The target is lactoylglutathione lyase from Bacteroidota, possibly a single domain of the enzyme.

Target sequence: MRIDHMALYTFQLEAMRAFYIKYFGATSNEKYLNPRKGFASYFLSFGQEGTPGGGARLEIMQKEQVPAHGLGAGAEYIGLTHLALAVGTRPEVDALTERLRADGYPVVGEPRTTGDGYYESVVLDPDGNRLELVAE

Starting binder sequence: GLKERVERAIEIFFKNFPEIKKEVEKRNAEVEIPIGLDEDPNDPVGEAYLWIPKLNIDVMLKVFKENGKWKIKALVSVGGKQPLEVELKQ

All structures and binding outcomes described here were computed, not measured.

## Mutant 1: E30P

With E30P, in a binder loop, predicted affinity rose. Neither Glu30 nor Pro30 kept up any contact with the target, and the gains appeared elsewhere. The binder's Glu47 reached target Leu33, its Tyr49 reached Ala40, and its Asp58 hydrogen-bonded to the backbone of Leu13. Proline restricts the backbone, so a stiffer loop may have seated the neighboring strands better. This mutant became the current lead.

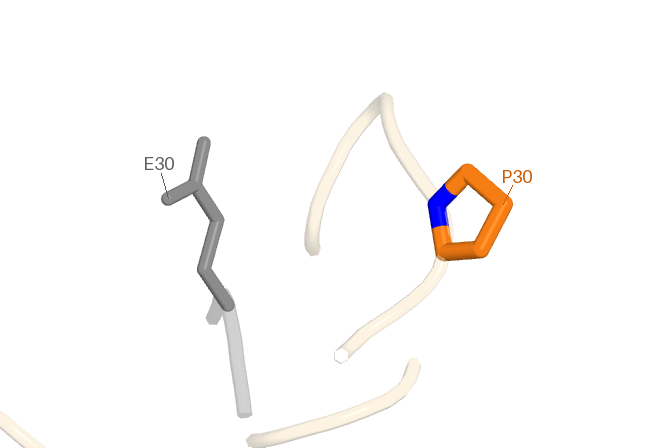
E30P, with the old binder overlaid on the new pose, the old side chain gray and the new one orange; target residues, blue in the close-ups, are too distant to appear here. Only one of the repeated predictions is pictured each time, with dashes for its possible hydrogen bonds; some don't hold up in repeat predictions, and the text doesn't count them.

## Mutant 2: K73M

K73M, in the binder's fourth strand, left predicted affinity essentially unchanged. Lys73 had formed a salt bridge with target Glu64, whereas the uncharged methionine found no lasting partner. That bridge seemed dispensable, perhaps because the binder's Lys62 also paired with Glu64. The lead kept Lys73.

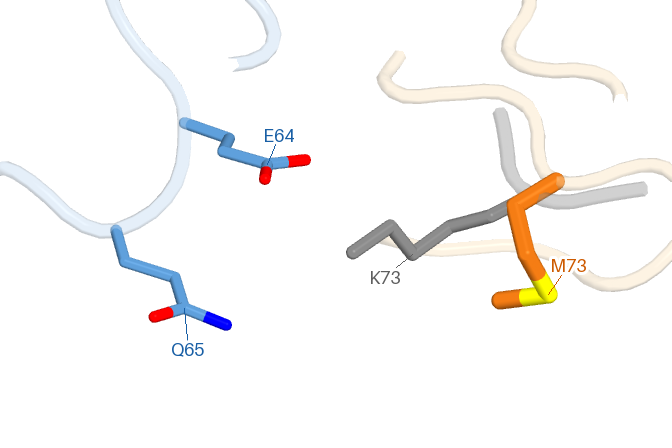
K73M beside target Glu64 and Gln65.

## Mutant 3: L37A

The first-strand mutation L37A was predicted to destabilize the complex severely. Leucine and alanine both only grazed target Pro35, and the binder's Glu47 lost touch with target Leu33, changes too small to explain the size of the effect. Leu37 may instead have supported the binder's own fold, where trimming it to a methyl group would leave a cavity. The mutation was dropped.

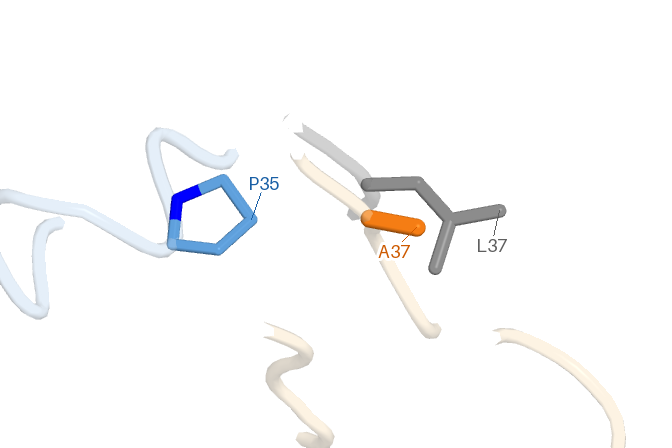
L37A near target Pro35.

## Mutant 4: E47M

E47M, in the second strand, made the binder more likely to bind, by the model. Methionine lay against target Leu33 and Pro35, just as glutamate had, so the partners were the same and only the chemistry differed. A carboxylate beside nonpolar side chains gives up water without gaining a compensating charge, and removing it probably relieved that cost. The current lead now carried E30P and E47M.

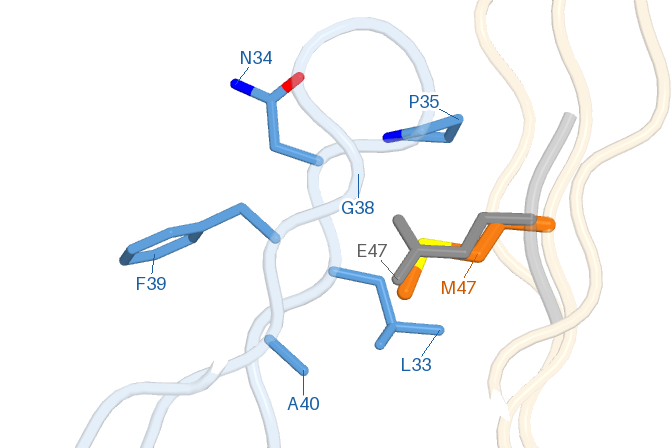
E47M with target Leu33, Asn34, Pro35, Gly38, Phe39 and Ala40.

## Mutant 5: Q82K

Predicted affinity held steady with Q82K, in a binder loop. Gln82 had rested against target Phe11 and hydrogen-bonded to the backbone of Ala68. Lysine gave up the hydrogen bond and only brushed the aromatic ring, which suggested that neither interaction contributed much. Gln82 stayed in the lead.

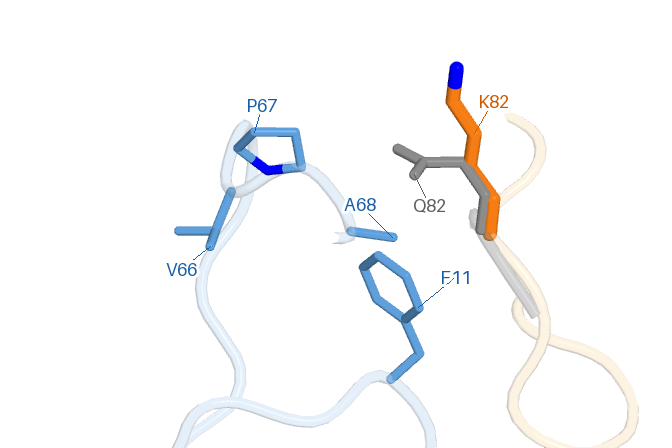
Q82K among target Phe11, Val66, Pro67 and Ala68.

## Mutant 6: Q82E

Placing the opposite charge at the same site, Q82E, made the binder neither more nor less likely to bind, by the model. Glutamate retained the contact with target Phe11 but also lost the bond to Ala68. Tolerance of both charges was consistent with a position at the solvent-exposed rim of the interface. The lead did not change.

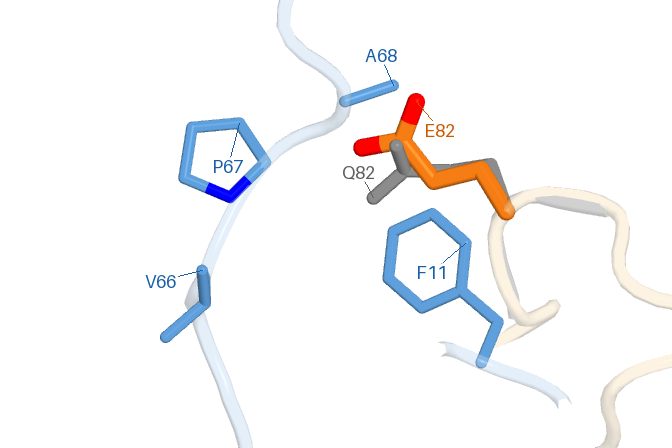
Q82E among target Phe11, Val66, Pro67 and Ala68.

## Mutant 7: V45I

V45I, in the second strand, had no appreciable effect on the predicted stability of the complex. Isoleucine touched target Pro35 and Arg36 as valine had, and its extra carbon reached no new partner. The binder's Lys62 lost its hydrogen bond to the Arg36 backbone without an evident net penalty. Valine was retained.

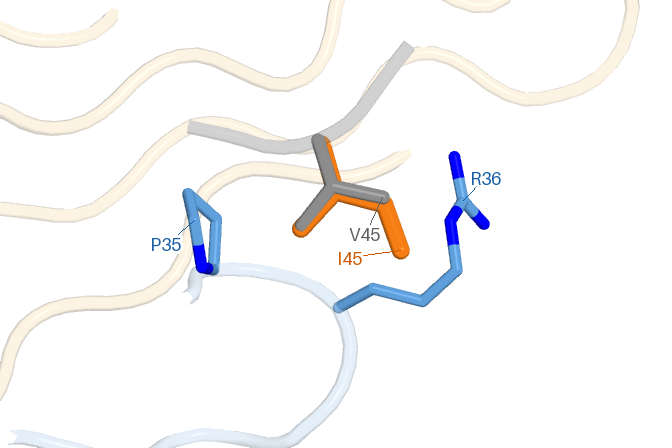
V45I against target Pro35 and Arg36.

## Mutant 8: V45N

With the polar substitution V45N, predicted affinity again stayed level. Asparagine still lay against target Pro35 and Arg36. The binder's Lys62 lost its bond to the Arg36 backbone but met Gly38, while binder Asp40 gained a salt bridge with Arg36 and binder Asp43 settled against that arginine. These shifts may have offset one another, or position 45 may simply have had little need for a nonpolar side chain. The mutation was not carried forward.

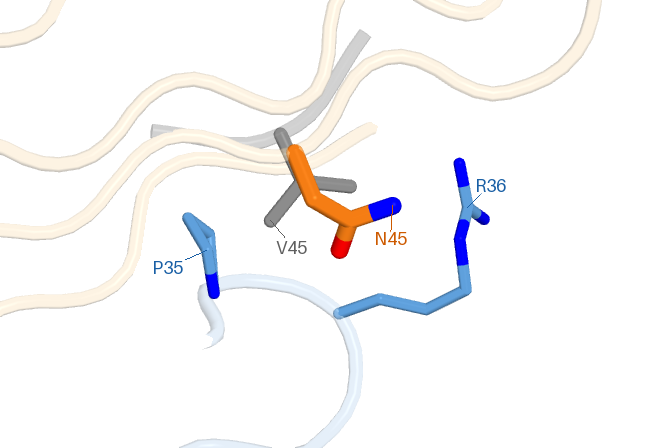
V45N against target Pro35 and Arg36.

## Mutant 9: D58E

Lengthening a third-strand side chain, D58E, was predicted to stabilize the complex. Asp58 had touched target Gln12 and hydrogen-bonded to the backbone of Leu13. Glu58 lay along Gln12, Leu13 and Glu14 and bonded to the backbones of Leu13, Glu14 and Ala15. The binder's Tyr49 also gained contact with Glu14, although its Asn56 lost a hydrogen bond to Gln12.

Target residues 13 to 15 begin a helix. Backbone NH groups in a first helical turn lack partners within the helix and carry partial positive charge, which makes them a natural site for a carboxylate. The extra methylene probably let glutamate cap this turn more fully. D58E joined E30P and E47M in the current lead.

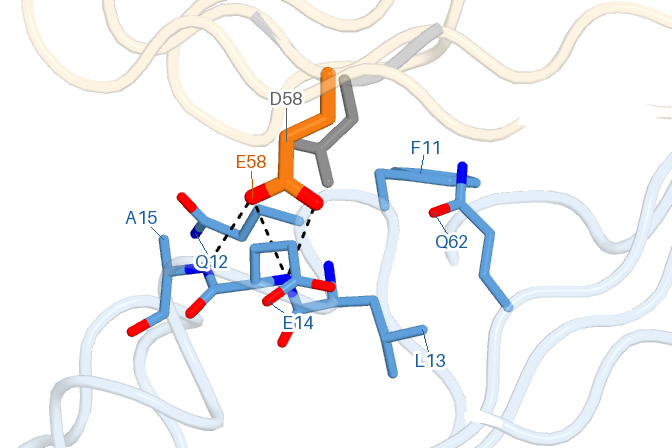
D58E with target Phe11, Gln12, Leu13, Glu14, Ala15 and Gln62.

## Mutant 10: E58L

Predicted affinity fell with E58L. A leucine side chain cannot form hydrogen bonds, so the cap on the target helix disappeared, leaving only glancing contact with Leu13 and Gln62. The neighbors shifted too. Binder Tyr49 left target Gln62, bonding to Glu14 and touching Leu33 instead, while binder Met60 lost Gly38 and binder Lys62 gained contact with Arg36. The new contacts apparently could not make up for those lost, and the lead kept Glu58.

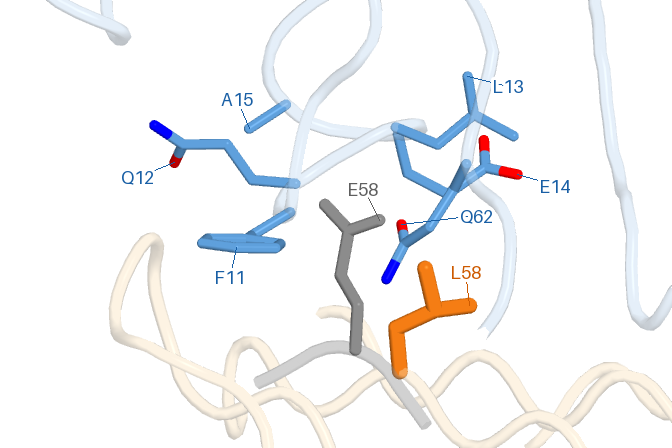
E58L with target residues Phe11 through Ala15 and Gln62.

## Mutant 11: E58N

The E58N mutant was less likely to bind than the current lead, by the model. Asparagine touched only target Gln12 and made none of the backbone hydrogen bonds. The binder's Asn56 regained its bond to Gln12, but its Tyr49 lost contact with Glu14. Polarity alone was evidently insufficient. Taken together, aspartate, leucine and asparagine suggested that the site favored both the negative charge and the reach of glutamate, which was retained.

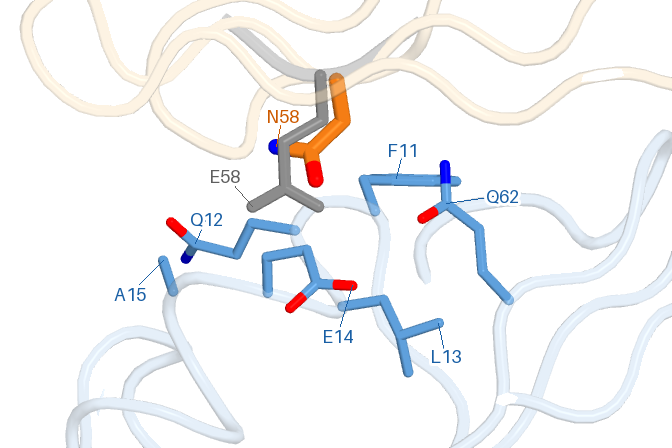
E58N with target residues Phe11 through Ala15 and Gln62.

## Mutant 12: G36A

Adding a methyl group in the first strand, G36A, produced no clear change in predicted affinity. Gly36 had only skimmed target Leu33 and Pro35, and alanine made firmer contact with both. There was room for the methyl, but the surface it covered may have been too small to matter. Glycine remained in the lead.

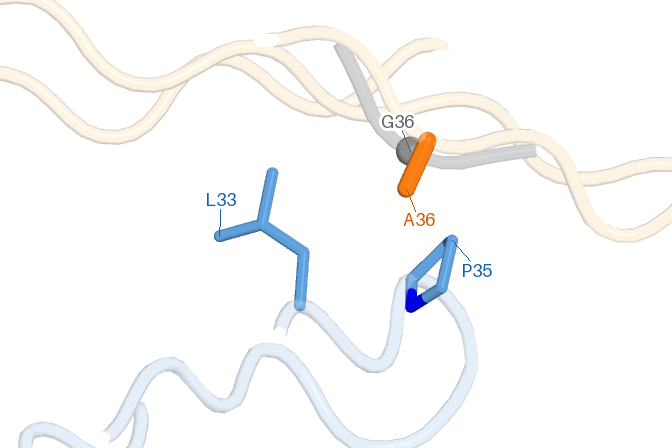
G36A next to target Leu33 and Pro35.

## Mutant 13: Y49G

Y49G, in the second strand, was predicted to destabilize the complex. Tyr49 had nestled among target Leu13, Glu14, Lys31, Ala40 and Gln62, with a hydrogen bond to Gln62. Glycine preserved none of this. The binder's Pro34 also parted from target Lys31, and its Met60 from Phe39, so the tyrosine may have helped position its neighbors as well as filling its own site. The mutation was discarded.

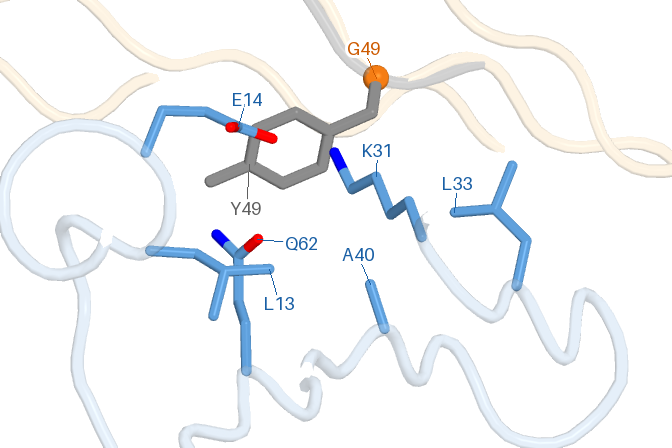
Y49G with target Leu13, Glu14, Lys31, Leu33, Ala40 and Gln62.

## Mutant 14: N56I

With N56I, in the third strand, the model rated binding as less likely. Asn56 had made only light contact with target Gln12 and Ala15, and isoleucine held no contact at all. Farther away, binder Ser77 lost its packing against target Phe11, and binder Gln82 its bond to Ala68. That bond had been expendable in the Gln82 mutants, so the contacts gave an incomplete explanation. The branched side chain may have disturbed the local backbone. Asn56 was kept.

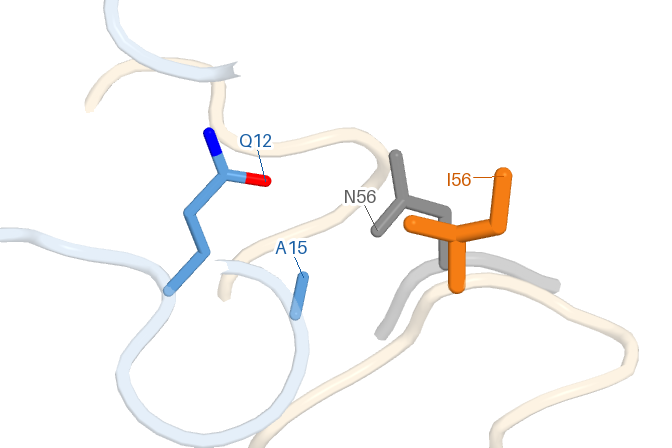
N56I near target Gln12 and Ala15.

## Mutant 15: Y49F

Y49F, which removed only a hydroxyl group, lowered predicted affinity. Phenylalanine touched the same target residues as tyrosine but could not hydrogen-bond to Gln62, and the binder's Gln82 again lost its bond to Ala68. Since the ring contacts survived, the missing hydroxyl bond was the likeliest cause. Along with the glycine result, this suggested that filling the site was not enough without a polar partner for Gln62. The lead kept Tyr49.

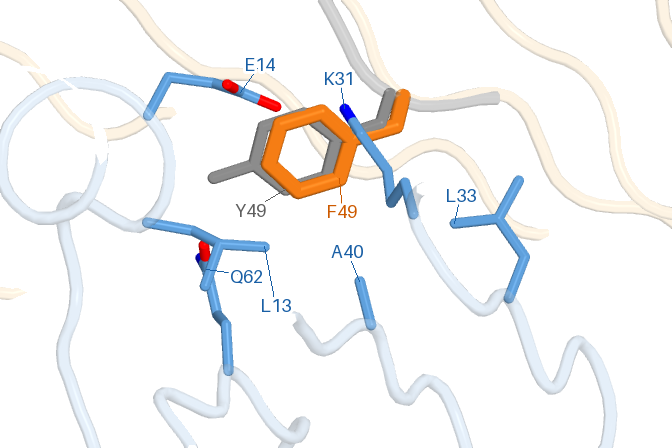
Y49F with target Leu13, Glu14, Lys31, Leu33, Ala40 and Gln62.

## Mutant 16: M47S

The predicted stability of the complex was about the same with M47S. Serine still touched target Pro35 but no longer reached Leu33, and the binder's Met60 traded contact with Gln62 for Ala40. That a small polar residue could match methionine implied that the earlier gain from E47M owed more to removing the charge than to nonpolar bulk. Met47 stayed in place.

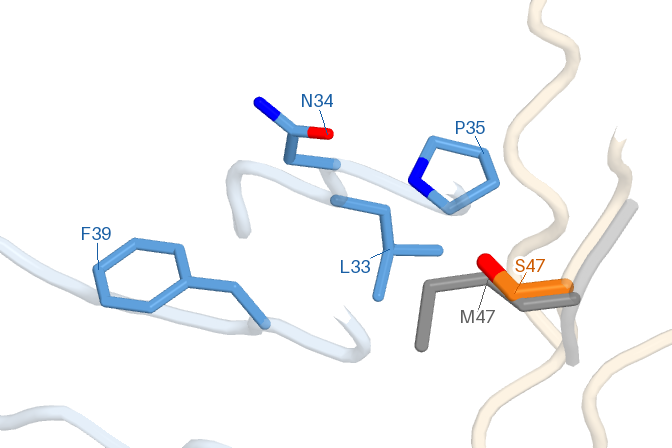
M47S with target Leu33, Asn34, Pro35 and Phe39.

## What the predictions favored

The best design was mutant 9, combining E30P, E47M and D58E. Its predicted affinity was far above that of the starting binder, and its interface was modelled with confidence.

Final binder sequence: GLKERVERAIEIFFKNFPEIKKEVEKRNAPVEIPIGLDEDPNDPVGMAYLWIPKLNIEVMLKVFKENGKWKIKALVSVGGKQPLEVELKQ

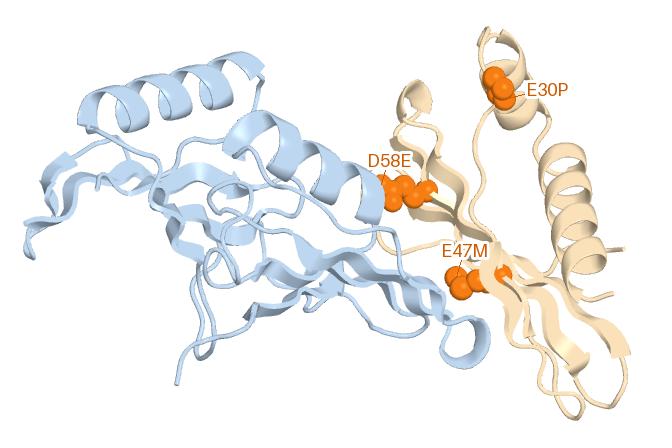
The whole final complex, with the target pale blue, the binder pale orange and the side chains that differ from the start shown as orange spheres.

The predictions favored a binder sheet with polar anchors at positions 58 and 49. Position 58 did best with glutamate, whose carboxylate reached the target backbone from Leu13 to Ala15. Position 49 did best with tyrosine, its ring lying among Leu13, Glu14, Lys31 and Ala40 and its hydroxyl bonded to Gln62. At position 47, facing target Leu33 and Pro35, an uncharged side chain was preferred, whether methionine or serine. Pro30, Leu37 and Asn56 were favored despite little or no direct contact, probably for their effects on the binder's shape.

Binder positions 36, 45, 73 and 82 accepted the substitutions tried, without benefit. Other contacts were present but never tested by mutation, including those of binder Asp38 and Asp43 with target Arg36, binder Met60 with Gly38, Phe39 and Gln62, and binder Lys62 with Arg36 and Glu64.

The changes to avoid, by these predictions, were shortening or neutralizing Glu58, removing the ring or hydroxyl of Tyr49, restoring glutamate at 30 or 47, placing isoleucine at 56 and, above all, cutting Leu37 down to alanine.